# A minibinder against the strand and helix of an AsnC/Lrp domain

The surface covered by the binder consisted of a β-strand running into the target's C-terminal tail and a helix lying alongside it. The target was a bacterial transcription regulator AsnC/Lrp ligand binding domain-containing protein, and the binder was a 75-residue miniprotein. All structures and outcomes here came from a structural model, so they are plausible predictions that have not been checked by experiment.

Target sequence: MTISAYVFIEATPGKAGQLAEAAAKLPGVKMAHAVTGSYDVIALVEAQDVAALGEFLTTRVHRLAGVLKTTTNVVVD

Starting binder: SSSSSSRVRRVVTIERTAGGRYRLIFFERRTDGGRTSTLVPAAPVTEDEVRRLFRRSRSARDLARRALALLRRKQ

Backbone model:
Amino acid sequence: MTISAYVFIEATPGKAGQLAEAAAKLPGVKMAHAVTGSYDVIALVEAQDVAALGEFLTTRVHRLAGVLKTTTNVVVD
Amino acid sequence: SSSSSSRVRRVVTIERTAGGRYRLIFFERRTDGGRTSTLVPAAPVTEDEVRRLFRRSRSARDLARRALALLRRKQ
């Protein structure tokens, strides 16, 4: 059973569009959009299990260029 | 998805800022529209602690349980 998380990203000014495009290309990101409001990008991440999710977040998502801050909410059943 | 028995949902939030600083946050939310509550204060955690937390957890519920335990050790 897969596990999902919503990742809310604050981006370097002017970089939200580029960041959303880069995030959307990552395997495991189901969608990523530049948005208005308190965050700049919202992404939905899906992984095979909790271990895979953690690895993906720490090695891929958090390392995207232009990321100032991420807030990840793990979807609970 | 079942809506059968859970009246309280546990929310685990991982904050990371540039420079690799993480904070772990744990909340309870009521599913009937009641209040959100914090069982323990949020705390800074290391990347290794975050990776270990996720690596050892078998489900989102297990992740919540382990996150709470980690925060309690930080107090």

The binder's first strand paired with the target strand from L68 to V74, while its helices covered target V50, L53, G54 and L57 and reached V76 in the tail. Each candidate was made from the best design so far, called the reference, and compared with it. The starting binder was the first reference.

## S57N

Binder S57, in the loop between the helices, rested against target V50. Swapping it for asparagine was disfavored by the calculation. N57 only grazed target V50 and A51, and binder Y22 lost its hold on target H62. The larger amide probably fitted this corner poorly.

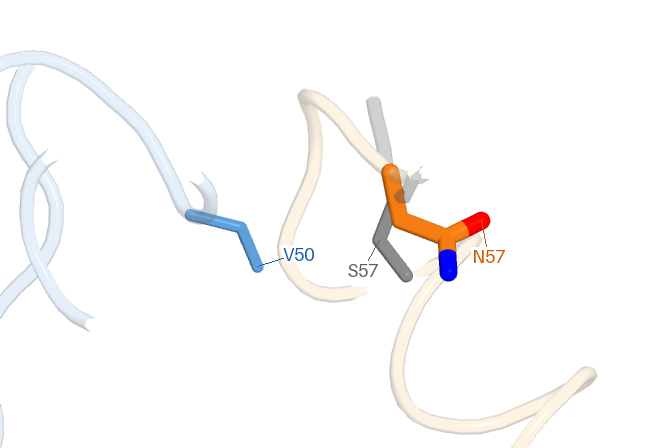
S57N beside target V50, with the old side chain in gray, the new one in orange and the target in blue. In every panel, a dashed line is a polar contact in that particular model; only those that persist from model to model count as bonds in the text.

## R9K and S57Y

Binder R9, hydrogen-bonded to the backbone of target D77, became lysine, and S57, against target V50, became tyrosine. The pair was predicted to weaken binding. K9 lay against target V75 and D77 without that bond, while Y57 scarcely reached target V50 and A51. Either loss could have mattered.

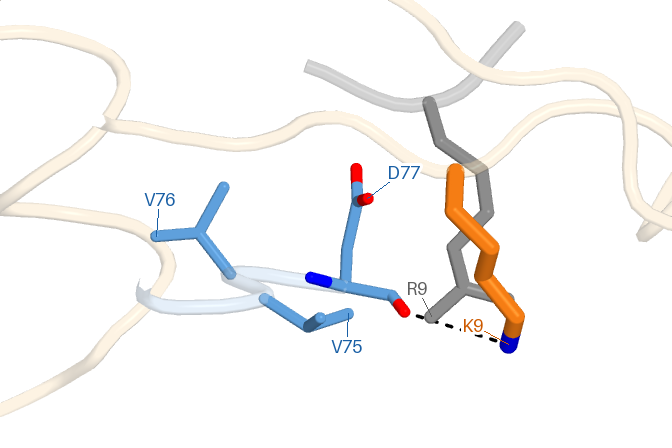
R9K with target V75, V76 and D77.

## S57M

Methionine replaced the binder serine that touched target V50. The calculation strongly disfavored this candidate, and the binder could no longer be placed with confidence. A hydrophobic side chain should suit a valine neighbor, so the likelier problem was its size.

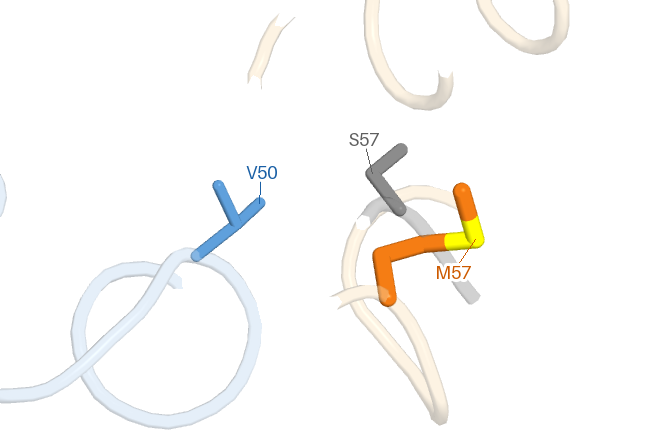
S57M next to target V50.

## A18L and S59W

Two binder loops changed together: A18, which shared a backbone hydrogen bond with target L68, became leucine, and S59, which brushed target V50, became tryptophan. Binding was predicted to weaken greatly, and no reliable arrangement emerged. Added bulk may have crowded either loop.

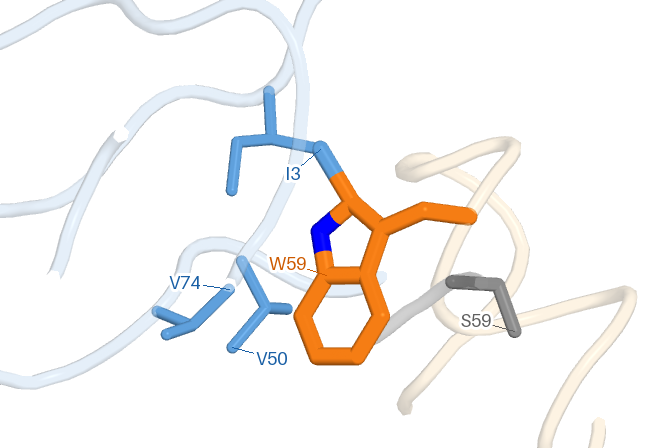
S59W with target I3, V50 and V74.

## F54W and L63I

Binder F54, on the first helix, covered target V50, L53, G54, L57 and V74, and L63, on the second, shared the two valines. Swapping them for tryptophan and isoleucine was disfavored. Both kept their partners, but binder V12 lost its backbone bond to target V74, and binder Y22 and S57 also lost contacts. The altered shapes may have nudged the surrounding interface out of place.

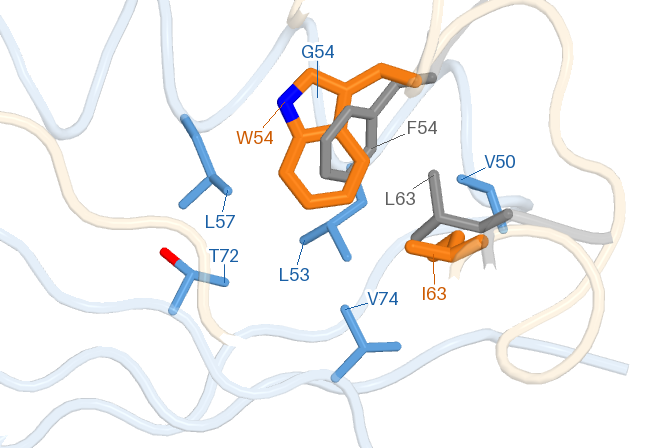
F54W and L63I among target V50, L53, G54, L57, T72 and V74.

## T13H and E15S

On the binder's first strand, T13 hydrogen-bonded to target N73, and E15 formed a salt bridge with target K69. Histidine and serine in their places were predicted to weaken binding. H13 kept the hydrogen bond and both new residues touched target T71, but this packing perhaps failed to repay the lost charge pair.

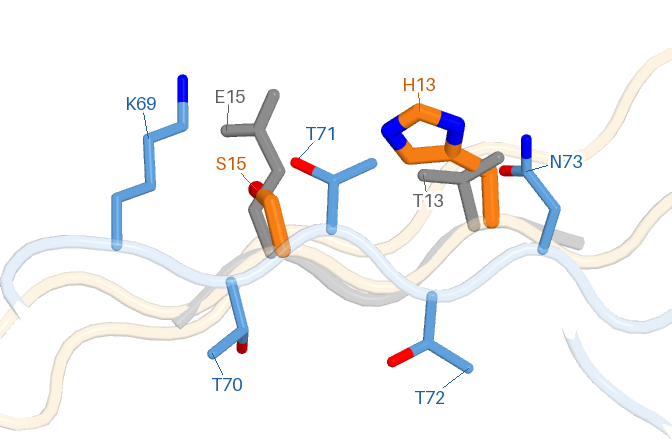
T13H and E15S along target K69 to N73.

## I14Q and R51K

Binder I14, backbone-paired with target T72, became glutamine. R51, a binder helix residue that formed a salt bridge with target E55 and a hydrogen bond with T58, became lysine. The calculation showed no clear preference, and the reference stayed. Q14 preserved the pairing, whereas K51 merely skimmed target T58. The contacts did not explain why losing the arginine's interactions cost so little.

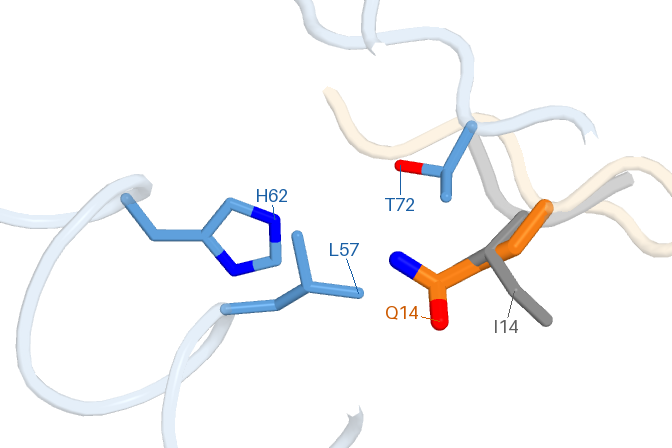
I14Q with target L57, H62 and T72.

## A18P and S57A

Proline replaced binder A18, backbone-bonded to target L68, and alanine replaced S57, beside target V50. Predicted binding was about the same, and neither swap was kept. Proline, which has no amide hydrogen, packed against target L68 without the bond. A57 retained the serine's contact, consistent with a site suited to small residues.

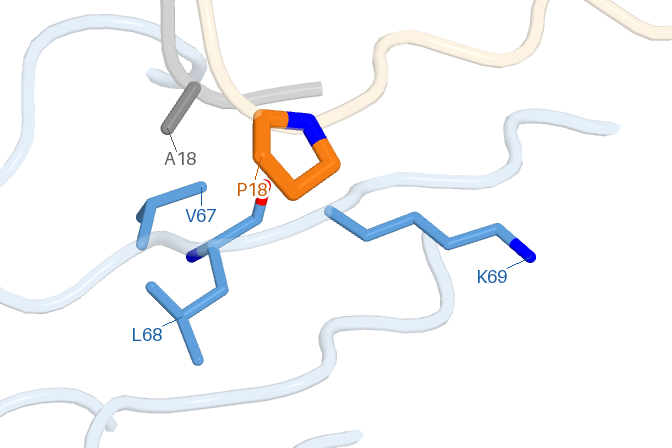
A18P beside target V67, L68 and K69.

## V12Q

Binder V12 paired through its backbone with target V74. Glutamine here left predicted binding essentially unchanged and was not carried forward. Q12 made only glancing contact with target T72, N73 and V74, while binder T13 gained packing against target T71, which may have offset the lost bond.

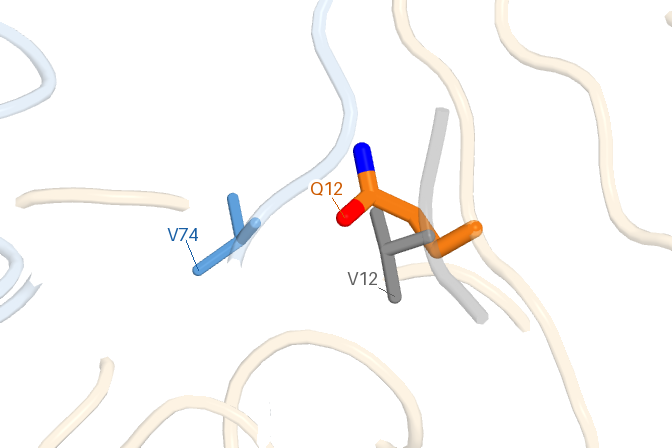
V12Q opposite target V74.

## L63R

Binder L63, nestled against target V50 and V74, was swapped for arginine. This was predicted to weaken binding sharply, and the model found no dependable complex. Pushing a long, charged side chain against two valines probably carried a heavy desolvation cost.

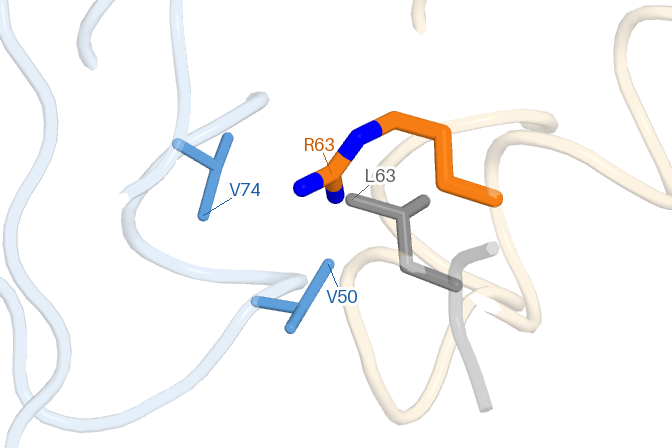
L63R with target V50 and V74.

## I14Q and V50E

Glutamine again replaced binder I14, opposite target T72, now with glutamate at the binder's own V50, a helix residue lightly touching target T58. The candidate was strongly disfavored and could not be confidently positioned. Since I14Q had been tolerated alongside R51K, suspicion fell on the new charge, although V50E was never tested alone.

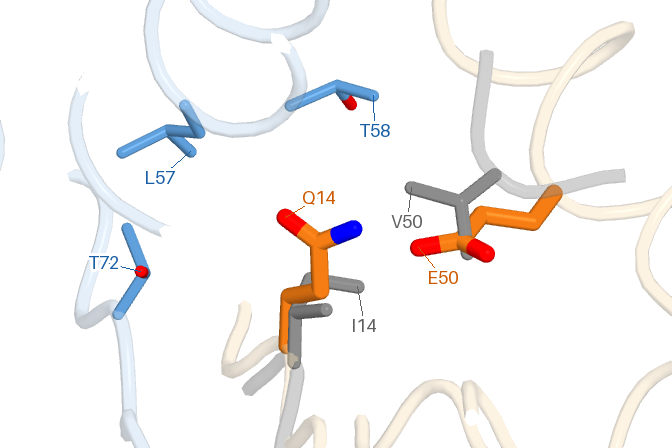
Binder swaps I14Q and V50E near target L57, T58 and T72.

## I14V

Binder I14, paired with target T72, was shortened by one carbon to valine. The calculation favored the swap, and this candidate became the reference. The backbone bond persisted, and binder F54 lost its contact with target L57, so the contacts offered no clear explanation. Valine suits β-strands and may simply have fitted more easily.

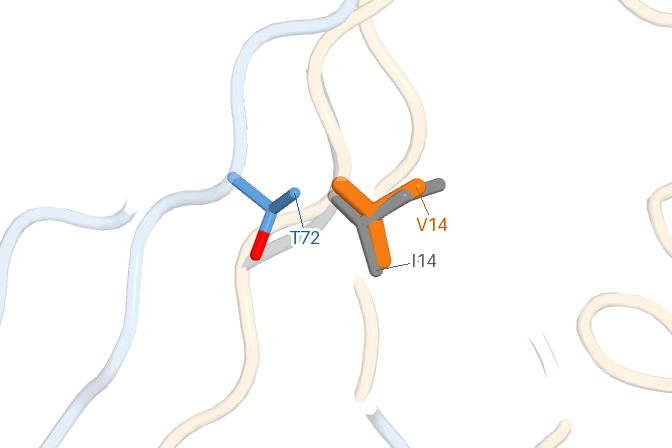
I14V opposite target T72.

## V14L and T17D

Binder V14, still paired with target T72, became leucine, and T17, which leaned on target K69, became aspartate. Together they were predicted to strengthen binding, and both were carried forward. L14 kept the pairing, D17 only brushed target L68 and K69, and binder A18 gained packing against target L68. A negative charge near the target lysine might have helped even without a salt bridge, but neither swap was isolated.

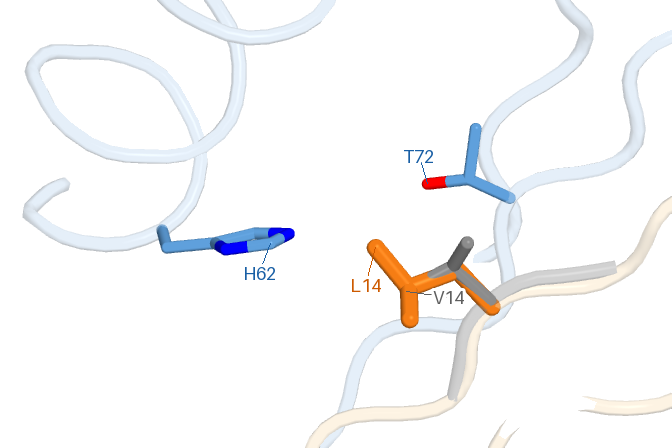
V14L with target H62 and T72.

## R51Q and R61D

In this reference, binder R51 packed against and hydrogen-bonded to target T58, while R61, on the second helix, grazed target V76. Swapping them for glutamine and aspartate was disfavored. Q51 kept the interactions with target T58, but D61 had no lasting partner. Removing positive charge near the acidic target residues E55 and D77 was a plausible cause.

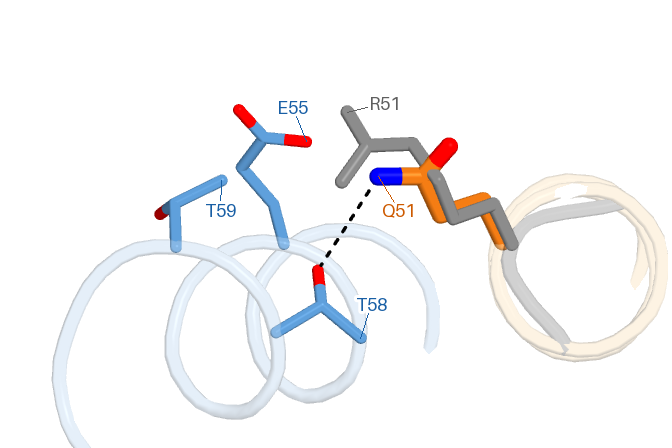
R51Q facing target E55, T58 and T59.

## R10M and D17A

Binder R10 held the target's tail through packing and a backbone bond with V76 and a salt bridge with D77. It became methionine, while binder D17, loosely touching target L68 and K69, became alanine. Predicted binding fell steeply. M10 made no stable contact, whereas A17 sat much as the aspartate had. Release of the tail was the likelier cause, though the lost acid may have contributed, and new salt bridges elsewhere did not compensate.

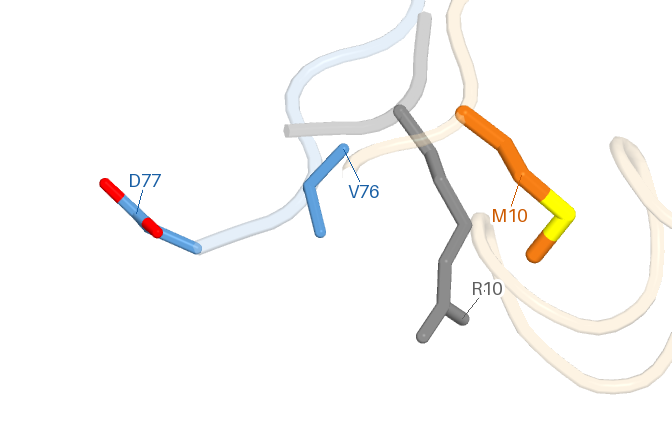
R10M beside target V76 and D77.

## V8K and A18Y

Lysine replaced binder V8, a strand residue just reaching target D77, and tyrosine replaced A18, which was bonded and packed to target L68. The calculation disfavored the pair. K8 found no steady partner despite the nearby acid, and Y18 only reproduced alanine's contacts. The ring apparently added bulk without benefit, but the contacts left the penalty largely unexplained.

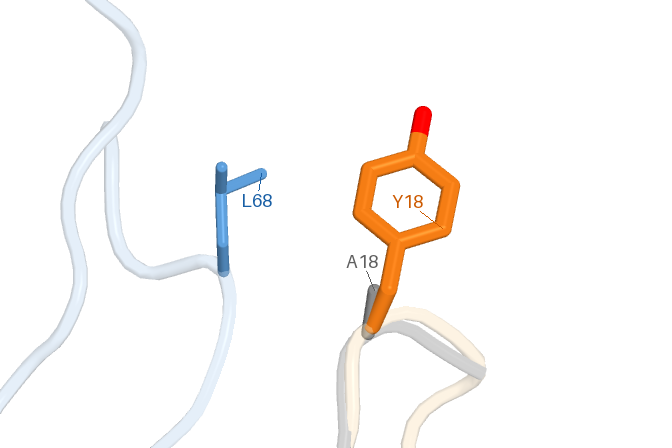
A18Y against target L68.

## L14V and R29E

Binder L14, paired with target T72, returned to valine, and R29, on the second strand with no persistent target contact, became glutamate. This candidate was predicted to strengthen binding and became the reference. V14 kept the pairing and packed against target L57. Binder R10 engaged target D77 more closely, and binder R16 took over from Y22 in bonding to target H62. Valine's earlier result pointed to position 14, although an indirect effect of E29 remained possible.

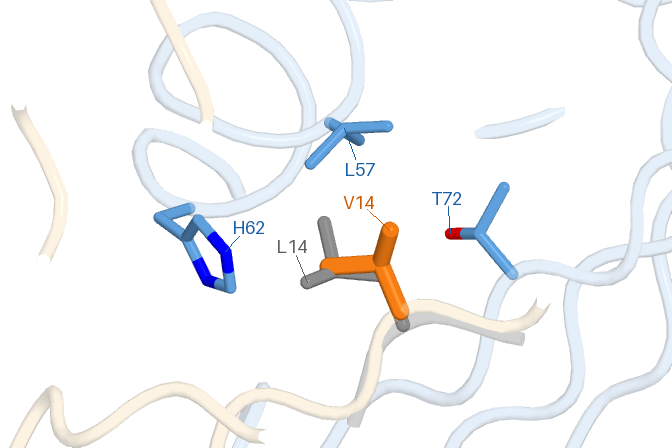
L14V among target L57, H62 and T72.

## D17E and F54M

Binder D17, at the fringe of target L68 and K69, was lengthened to glutamate, and F54, spread over target V50, L53, G54 and L57, became methionine. The combination was disfavored. E17 packed against target K69, but neither M54 nor binder V14 held on to target L57. A flexible chain probably covered the helix less well than the flat ring.

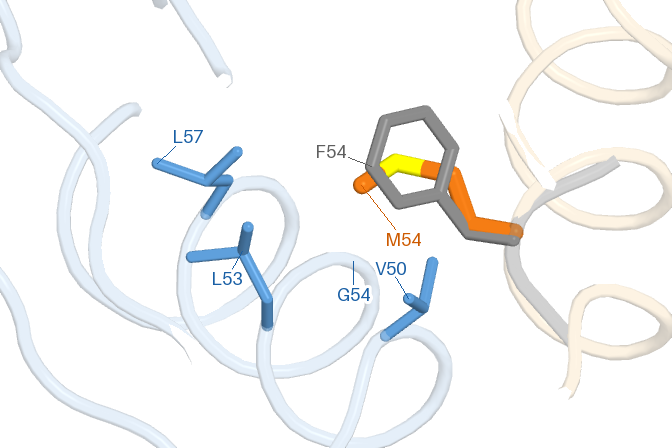
F54M over target V50, L53, G54 and L57.

## V11I and Y22S

Binder V11, on the first strand against target N73, became isoleucine, and Y22, on the second against target T58, became serine. These swaps were predicted to weaken binding. I11 only skimmed target N73 to V75, S22 fell out of contact, and binder V14 left target L57. Lost packing seemed to outweigh the polar contacts gained elsewhere.

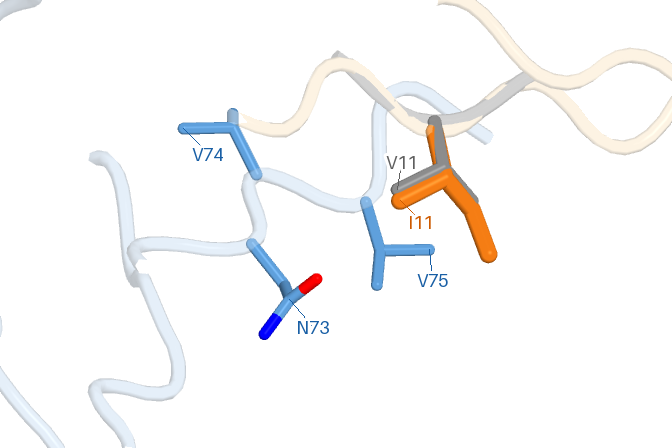
V11I alongside target N73, V74 and V75.

## The design with I14V, T17D and R29E

The best design overall was the candidate produced by L14V and R29E. It differed from the start by I14V, T17D and R29E, and the calculation favored it over the start by a wide margin.

Final binder: SSSSSSRVRRVVTVERDAGGRYRLIFFEERTDGGRTSTLVPAAPVTEDEVRRLFRRSRSARDLARRALALLRRKQ

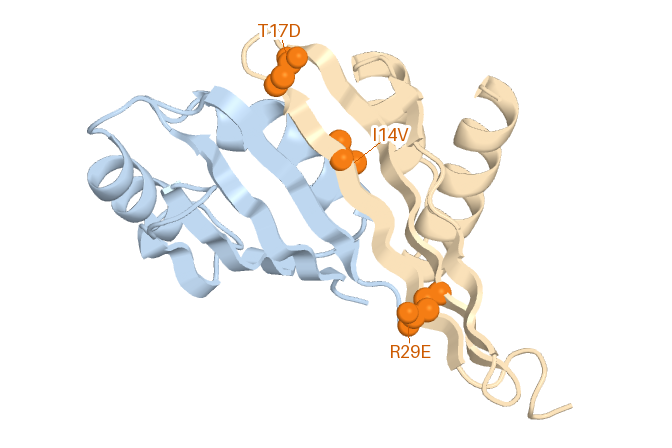
The final complex, with the target in pale blue, the binder in pale orange and side chains that differ from the start as orange spheres.

## What this target wants from a binder

The predictions favored a binder strand zipped along the target, with binder positions 10, 12, 14, 16 and 18 making backbone bonds to target V76, V74, T72, T70 and L68. Valine was preferred to isoleucine at position 14, the only gain traced to a single swap. The best design also had arginine at 10 for target D77, threonine at 13 for target N73, arginine at 16 for target H62, and acids at 15 and 17 near target K69.

Over the target helix, the favored binder offered phenylalanine at 54 and leucine at 63 to the hydrophobic patch around target V50, with a small serine or alanine at 57. Binder Y22 and R51 met the more polar stretch around target T58.

The clearest things to avoid were larger side chains at binder position 57 and arginine at 63. Paired swaps also argued, less directly, against removing binder R10 or Y22, replacing F54, putting a charge at 50, stripping positive charge from 51 and 61, or adding bulk to the loops at 18 and 59.